The starting design was a 94-residue helical minibinder set against the NO VEIN C-terminal domain-containing protein from Dikarya. All structures and binding effects described here were computed, not measured.

Target sequence: MAAAPQRRNVRQGDGYLPVLTHQITNNANHIAQVIKFTGGWERWMQIEFARNITNEYHKAVTCEQRIWGGGDRIDLWAESYGDEGVPHAGIELKCRTAKEVGLTFANRFHEDIKQIAKRPAVDNRPCVLYAIALTTVYEDCTTEYVNVIDPATHQPIRINYEEVVQGLYILYAIVTHGA

Starting design: GLSREDLAELIRAFQREVDEENIDEALDEAERFGQYELLLQQVARRGLAILADELADDPEHKAAARAVFRRYVRKSPVLRRFVREARREGWVAR

Co-folded model of the target and the binder:
């Protein structure tokens, strides 16, 4: 009979990206409704991601976790202490609101990209950090940012995008920090 | 180039739900951090998307946004330059 179909592999550097896009696809109608609220949908989406990672992937997830020196917090922190050889994962999330100007959204996302380039101050375990931006505005996907250098590769951090469902885009950048 | 009020009019035309406070903040940030070129590139790309019928499910909004965009493209050599650059790069709006 069918294997437990909800388990996802989260061991690789972009292992959580399929987790996020799968959830967006499964909840597209809900997301379309929530986007309309003037108070924004970013916190709701953050909580939904945390719930899904916990319930479907059985990972310990903390919201607003301090992982850097100086008190900076990451939106989602998925610990891997029970999974030998699996890196921690951290996710910064931005969701574009209808009332927000594109330049402001671009600047917020760029700050996340700068943030994930910093090695966390937590333990010696490797970690993978994601900067994620969700938008219904295609032009956000093509914004040209000032380069931020990936500390591991010494090349500019690549910003990618994908249309997850019609009219909803995910922008993402991934930085891997070794032991 | 385009005045602050010209840019605000373009942003309002493209994004009817935007708050005036957010327009002011974005324009203040653009001045403070030297980001007027980035803003103009975004405006040019958004305008090309509107010309390519991105707002097809709201024809009244599309027509109004097109009119405002075309007016400022006629008025501003700087905006015309960014539009030419976006077209040359093969940028295509959804």
């Amino acid at each position: 009979m069918a294997a437990a179909p909800q388990r996802r592999n989260v061991r690789q550097g972009d292992g959580y990206l399929p987790v996020l896009t799968h959830q967006i696809t499964n909840n597209a109608n809900h997301i379309a409704q929530v986007i309309k609220f003037t108070g924004g949908w970013e916190r709701w989406m953050q909580i939904e991601f945390a719930r899904n990672i916990t319930n479907e992937y059985h990972k310990a997830v903390t919201c607003e976790q301090r992982i850097w020196g100086g008190g900076d917090r990451i939106d989602l922190w998925a610990e891997s202490y029970g999974d030998e050889g699996v890196p921690h994962a951290g996710i910064e999330l931005k969701c574009r609101t209808a009332k927000e100007v594109g330049l402001t959204f671009a600047n917020r996302f760029h700050e996340d990209i700068k943030q994930i380039a910093k090695r966390p101050a937590v333990d010696n375990r490797p970690c993978v950090l994601y900067a994620i931006a969700l938008t219904t505005v295609y032009e956000d996907c093509t914004t040209e940012y000032v380069n931020v250098i990936d500390p591991a590769t010494h090349q500019p951090i690549r910003i990618n995008y994908e249309e997850v469902v019609q009219g909803l885009y995910i922008l993402y950048a991934i930085v891997t920090h070794g032991a | 180039g385009l005045s602050r009020e010209d840019l605000a009019e373009l942003i309002r035309a493209f994004q009817r739900e935007v708050d005036e406070e957010n327009i002011d903040e974005a324009l203040d940030e653009a001045e403070r951090f030297g980001q007027y070129e980035l803003l103009l590139q975004q405006v040019a790309r958004r305008g090309l998307a509107i010309l390519a019928d991105e707002l097809a499910d709201d024809p009244e909004h599309k027509a109004a946004a097109r009119a405002v965009f075309r007016r400022y493209v006629r008025k501003s050599p700087v905006l015309r330059r960014f539009v030419r650059e976006a077209r040359r790069e093969g940028w295509v709006a959804r």

Below, residues numbered up to 94 belong to the binder, and all higher numbers to the target. The binder's Gln15, Glu17 and Asp19 met the target loop running from Arg96 to Val101, while Ile11 and Ala26 rested against Val101. Binder helix 3 stretched from the target's Leu103 and Asn107 to Glu139, Thr142 and Thr143, with Trp91 and Arg94 beside Tyr138. Each variant was compared with the reference, the best design up to that point, which was initially this one.

N22E+R45F was predicted to diminish binding sharply, and no reliable complex emerged. Asn22 in helix 2 had hydrogen-bonded to the backbone of Lys99, and Arg45 in helix 3 to that of Thr142. Phenylalanine cannot donate such a bond, but either substitution could have been responsible.

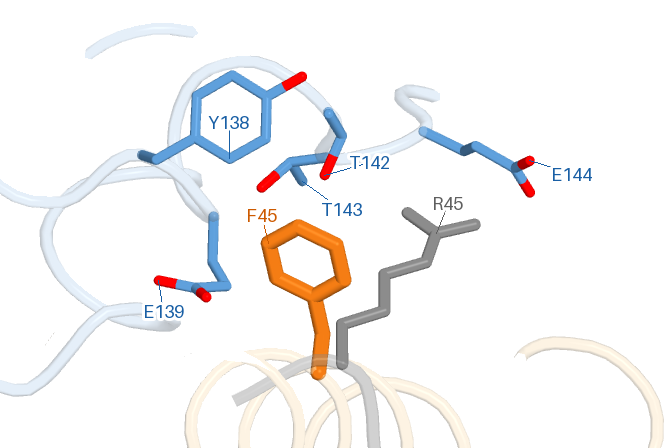
R45F overlaid on the reference pose near Glu139, Thr142 and Glu144, with the old side chain gray, the new one orange and target residues blue. Throughout, dashed lines are the polar contacts of just the one model drawn; some don't hold up in repeat predictions, and the text doesn't count them.

Q41E+Q42E scored far below the reference, with no dependable placement. In helix 3, Gln42 had bonded to Thr143 and the Leu103 backbone, while Gln41 grazed Glu144. The glutamates removed hydrogen-bond donors and brought negative charge toward an acidic patch, both plausible costs.

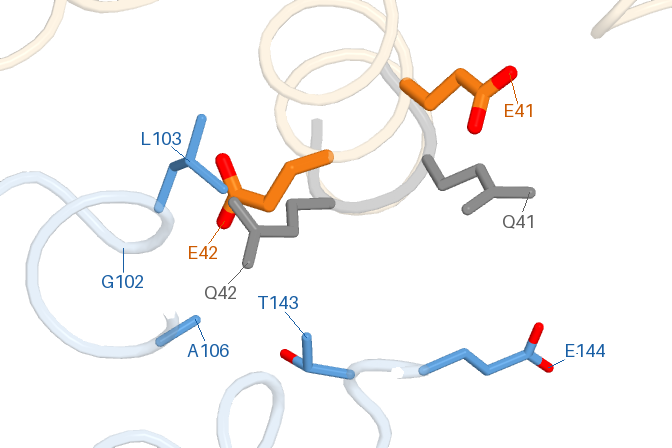
Q41E+Q42E beside the target's Leu103, Thr143 and Glu144.

For E17I+R94K, predicted affinity was much lower and the pose uncertain. Both positions lay in loops: Glu17 had rested on Ala98, and Arg94 had lain against Tyr138 and paired with Glu163. Lysine preserved the charge, though perhaps not the geometry, of that pairing.

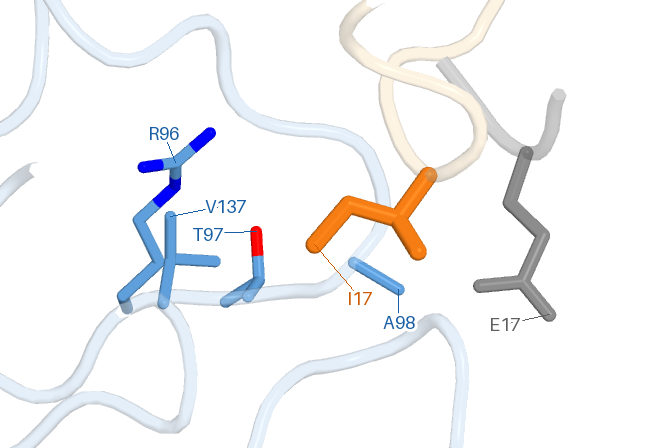
E17I superimposed on the reference pose near Arg96 and Ala98.

I23S+E89D also scored far below the reference and could not be placed reliably. Ile23 in helix 2 had only brushed Val101, and Glu89 in helix 5 had no lasting target contact. The interface therefore offered little explanation, although serine might have weakened the binder's own packing.

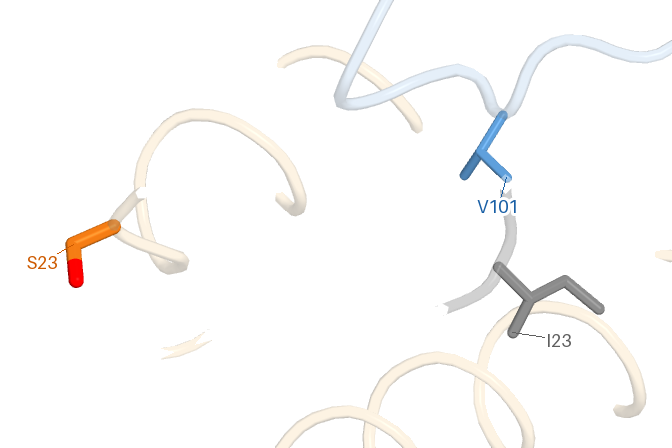
I23S overlaid on the reference pose beside Val101.

Q15Y+Q41R+A93V was predicted to diminish binding greatly, leaving the arrangement unresolved. The amide of Gln15 had bonded to Arg96 and the backbone of Ala98 and Glu100, a network that a bulky tyrosine would probably disturb. Gln41 and the loop residue Ala93 had made little or no contact.

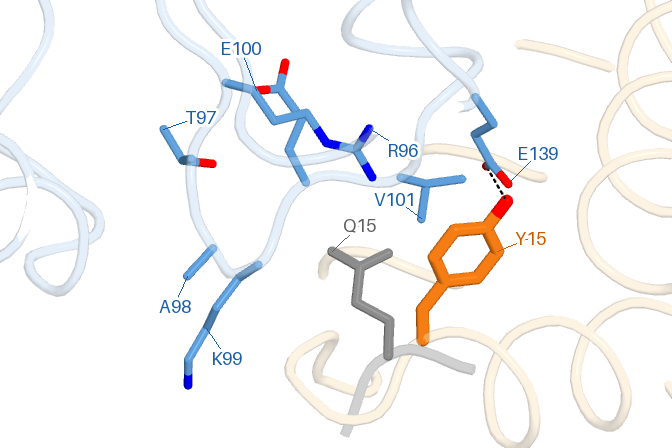
Q15Y next to the target loop from Arg96 to Val101.

With Q35Y+A49K, both in helix 3, predicted affinity was far lower and no convincing pose appeared. Gln35 had lain on Leu103 and bonded to Asn107, where an aromatic ring may have fitted poorly. Ala49 had merely skimmed Glu139, and the effect of lysine there could not be separated.

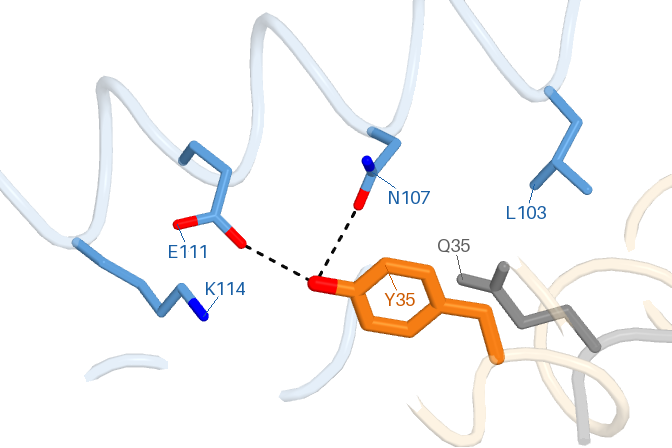
Q35Y near the target's Leu103 and Asn107.

V18A+A49R was predicted to boost binding and became the reference. Arg49 reached much farther than alanine, lying against Tyr138 and forming a salt bridge with Glu139. Ala18, like the valine before it, only grazed the target loop. Gln15 lost its bonds to the Ala98 and Glu100 backbone, and Leu39 left Leu103, while Asn22 gained packing on Lys99. The arginine was the likelier source of the gain, though it was not tested alone.

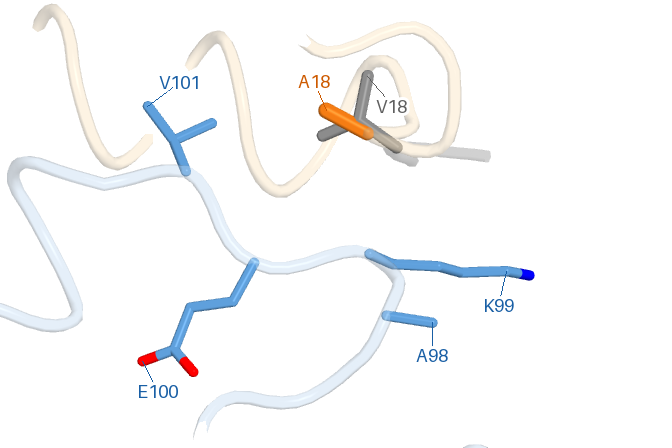
V18A beside the target's Ala98, Lys99 and Val101.

A18E+N22F scored far below this new reference, without a trustworthy pose. Ala18 had sat at the edge of the target loop and Asn22 against Lys99. Larger side chains at both positions may have crowded that loop.

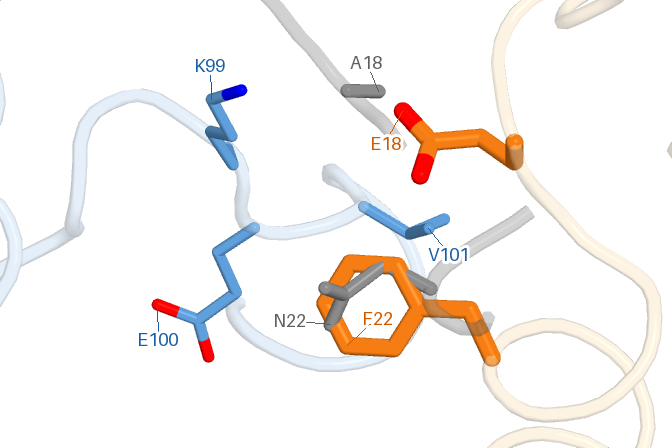
A18E+N22F near the target's Lys99, Glu100 and Val101.

Predicted affinity was lower for Q15H+K75E. His15 kept glutamine's packing on Val101 but lost its hydrogen bonds to Arg96 and the Gly102 backbone. Elsewhere, Glu29 gained a bond to Thr104 and Leu38 left Thr143. Position 75 in helix 4 had no steady target contact in either form, pointing to the lost amide as the probable cause.

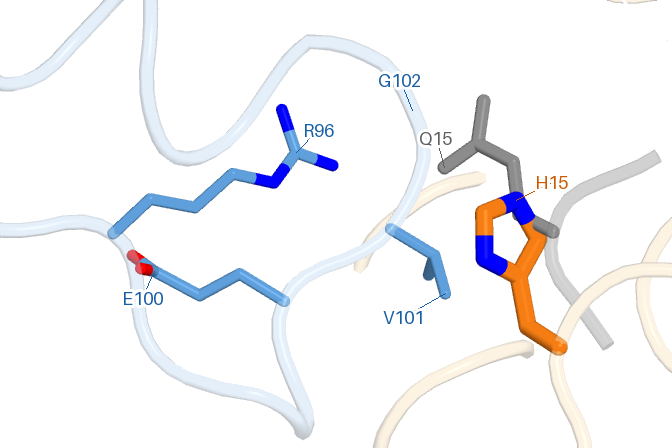
Q15H among the target's Arg96, Val101 and Gly102.

Q15A+Q41E+R45L was predicted to diminish binding substantially. Ala15 kept none of glutamine's contacts, and Glu41 found no partner. Leu45 rested on Glu139 but could not reproduce arginine's hydrogen bonding to Thr142, and Trp91 slipped off Tyr138. Losing polar anchors at both ends of the interface probably contributed.

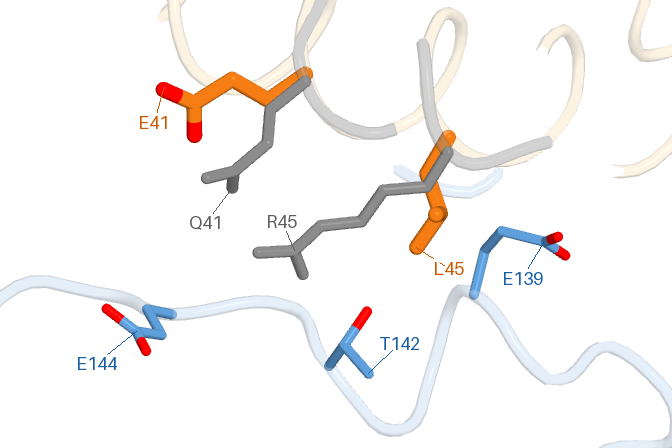
Q41E+R45L near the target's Glu139, Thr142 and Glu144.

E25K+Q41R+R66K scored above the reference and replaced it. In helix 2, Lys25 settled against Thr104, which glutamate had only grazed, and Glu29 gained packing and a hydrogen bond there. Asn22 also met Glu100. Neither Arg41 nor Lys66 in helix 4 held a steady contact, while Arg45 lost its backbone bond to Thr142 and Trp91 lost packing on Tyr138 and Thr142. A closer fit around Thr104 may have outweighed these losses.

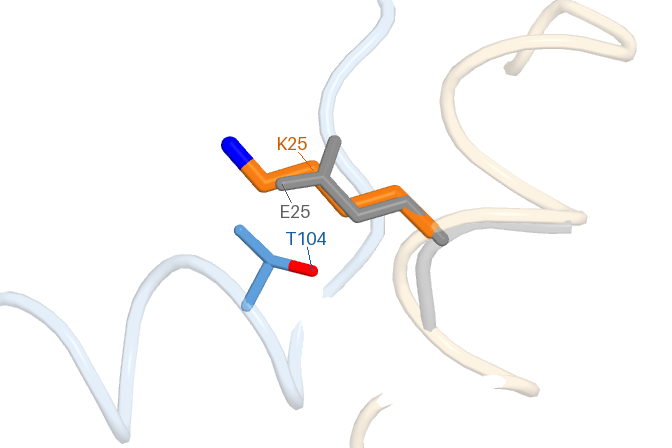
E25K beside the target's Thr104.

Predicted affinity was higher for N22S+A64R, which was carried forward. Serine gave up asparagine's bond to the Lys99 backbone and its packing on Lys99 and Glu100. However, Gln15 bonded to the Ala98 backbone, Glu17 rested on Ala98, and Asp19 formed a salt bridge with Lys99. The smaller residue may have let the neighbouring binder loop seat better. Arg64 in helix 4 had no lasting target contact, but an indirect contribution remained possible.

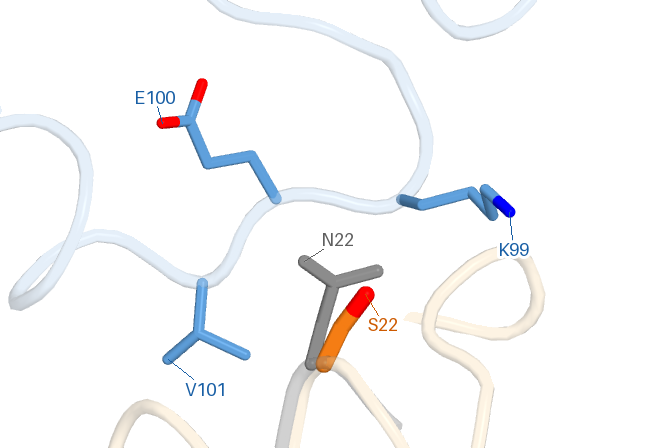
N22S near the target's Lys99, Glu100 and Val101.

E17A+R45A scored well below the updated reference. Ala17 barely reached Ala98. Arg45 had by now been bonding to Thr142 and pairing with Glu144, whereas alanine merely rested on Glu139. Trp91 also lost contact with Tyr138 and Glu139, suggesting that the shortened side chains left the interface underfilled.

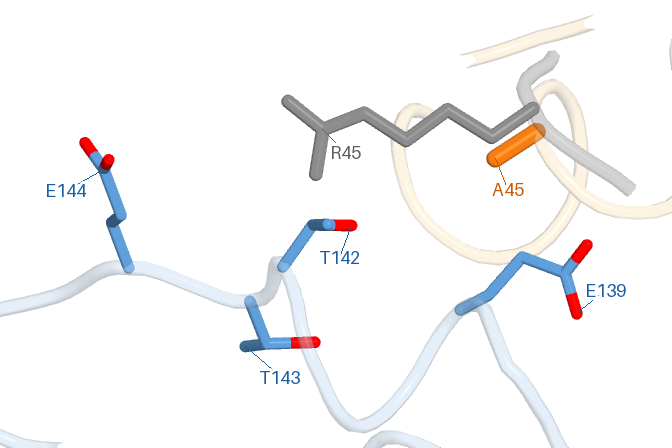
R45A near the target's Glu139, Thr142 and Glu144.

R45I+R49T left predicted affinity essentially unchanged, so the reference stayed. The salt bridges to Glu144 and Glu139 from these positions disappeared, and Thr49 only brushed Tyr138. Ile45, however, lay against Tyr138, Glu139 and Thr142. Its branched hydrophobic side chain may have compensated through packing, and the pair of arginines was evidently not indispensable.

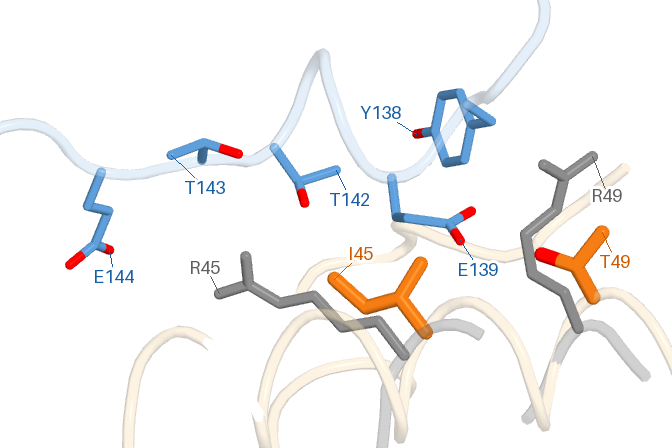
R45I+R49T beside the target's Tyr138, Glu139, Thr142 and Glu144.

S22E+R49A was predicted to diminish binding markedly. Glu22 lay against Lys99 without forming a salt bridge, and Glu29 came away from Thr104. Ala49 lost arginine's contacts with Tyr138 and Glu139, this time with no new packing from position 45 to offset the loss. Either substitution, or both, could have mattered.

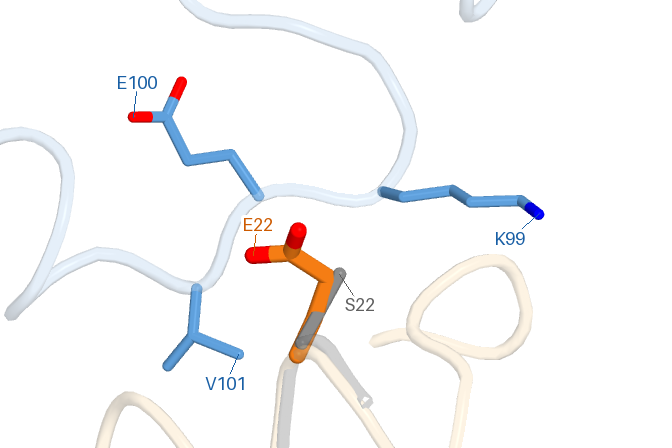
S22E near the target's Lys99, Glu100 and Val101.

For E29L+Q42N+R45L, predicted affinity was far lower, with no credible placement. Leucines could not supply Glu29's hydrogen bonds to Thr104 and Asn107 or Arg45's polar links to Thr142 and Glu144. Asparagine kept the amide of Gln42 but may have been too short to reach the Leu103 backbone.

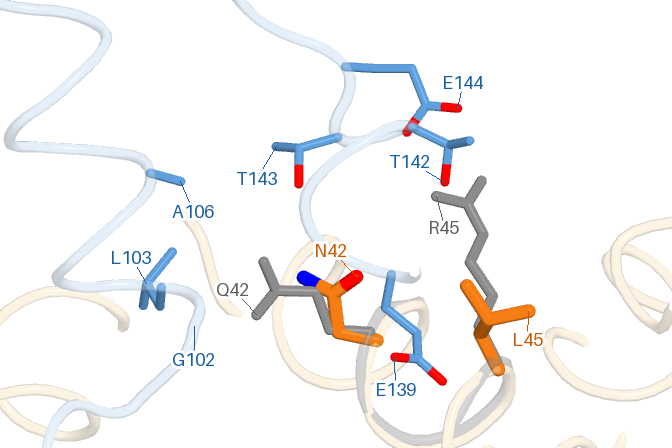
Q42N+R45L overlaid on the reference pose near Leu103, Thr142 and Glu144.

R46H+W91F scored below the reference. His46 in helix 3 still touched Glu139 but lacked arginine's salt bridge, as expected of a mostly neutral side chain. The smaller Phe91 covered Tyr138 and Thr142 but no longer Glu139. Added packing by Arg45 and Arg49 apparently did not make up the difference.

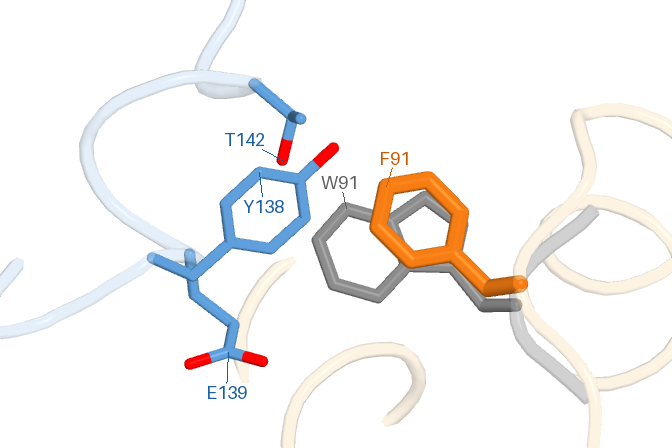
W91F against the target's Tyr138, Glu139 and Thr142.

A30K+R41M+Q42M was predicted to diminish binding severely and gave no reliable pose. In the reference, Arg41 had come to pair with Glu144, and Gln42 lay on Gly102 and bonded to the Leu103 backbone. Methionine could provide neither polar interaction. Lysine in place of Ala30, in helix 2, might also have crowded Leu103.

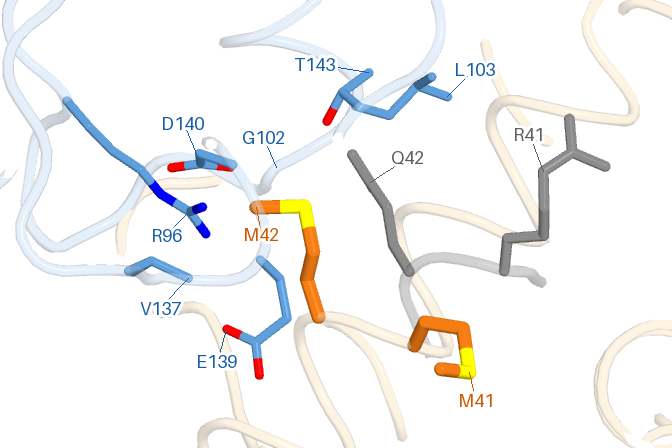
R41M+Q42M superimposed on the reference pose near Gly102, Leu103 and Thr143.

The best design overall carried V18A+N22S+E25K+Q41R+A49R+A64R+R66K. Its predicted affinity was far higher than that of the starting design, and its interface was modelled with confidence, although Glu89 still lay close to the like-charged Glu144.

Final design: GLSREDLAELIRAFQREADEESIDKALDEAERFGQYELLLRQVARRGLRILADELADDPEHKARAKAVFRRYVRKSPVLRRFVREARREGWVAR

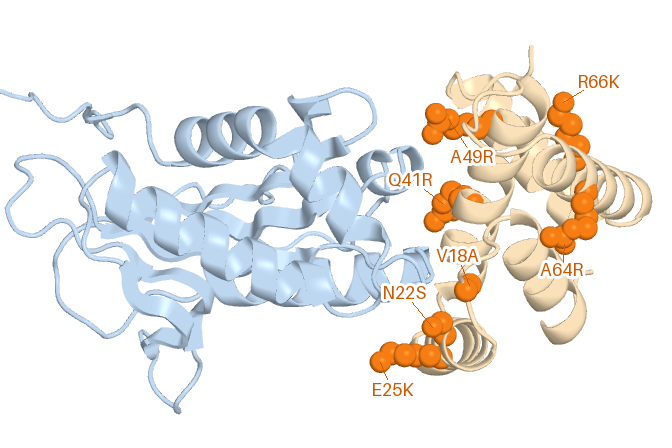
The whole final complex, with the target pale blue, the binder pale orange and side chains differing from the start as orange spheres.

Because the substitutions came in groups, the preferences of individual positions remained inferences. Along the target loop from Arg96 to Val101, the predictions favored glutamine at binder position 15 for hydrogen bonding, Glu17 against Ala98, Asp19 paired with Lys99, and small residues at 18 and 22. Around Leu103, they favored nonpolar packing from Ile11, Ala26 and Leu38, framed by Lys25 against Thr104 and hydrogen bonds from Glu29, Gln35 and Gln42.

Facing the acidic Glu139 and Glu144, the predictions favored arginines at 41, 45, 46 and 49, with the broad ring of Trp91 over Tyr138 and Thr142. Isoleucine at 45 with threonine at 49 was a comparable alternative. They disfavored variants that replaced Gln15 or Gln42, put glutamate or phenylalanine at 22, placed acid at 41, or removed polar contacts from helix 3 without supplying enough packing in return.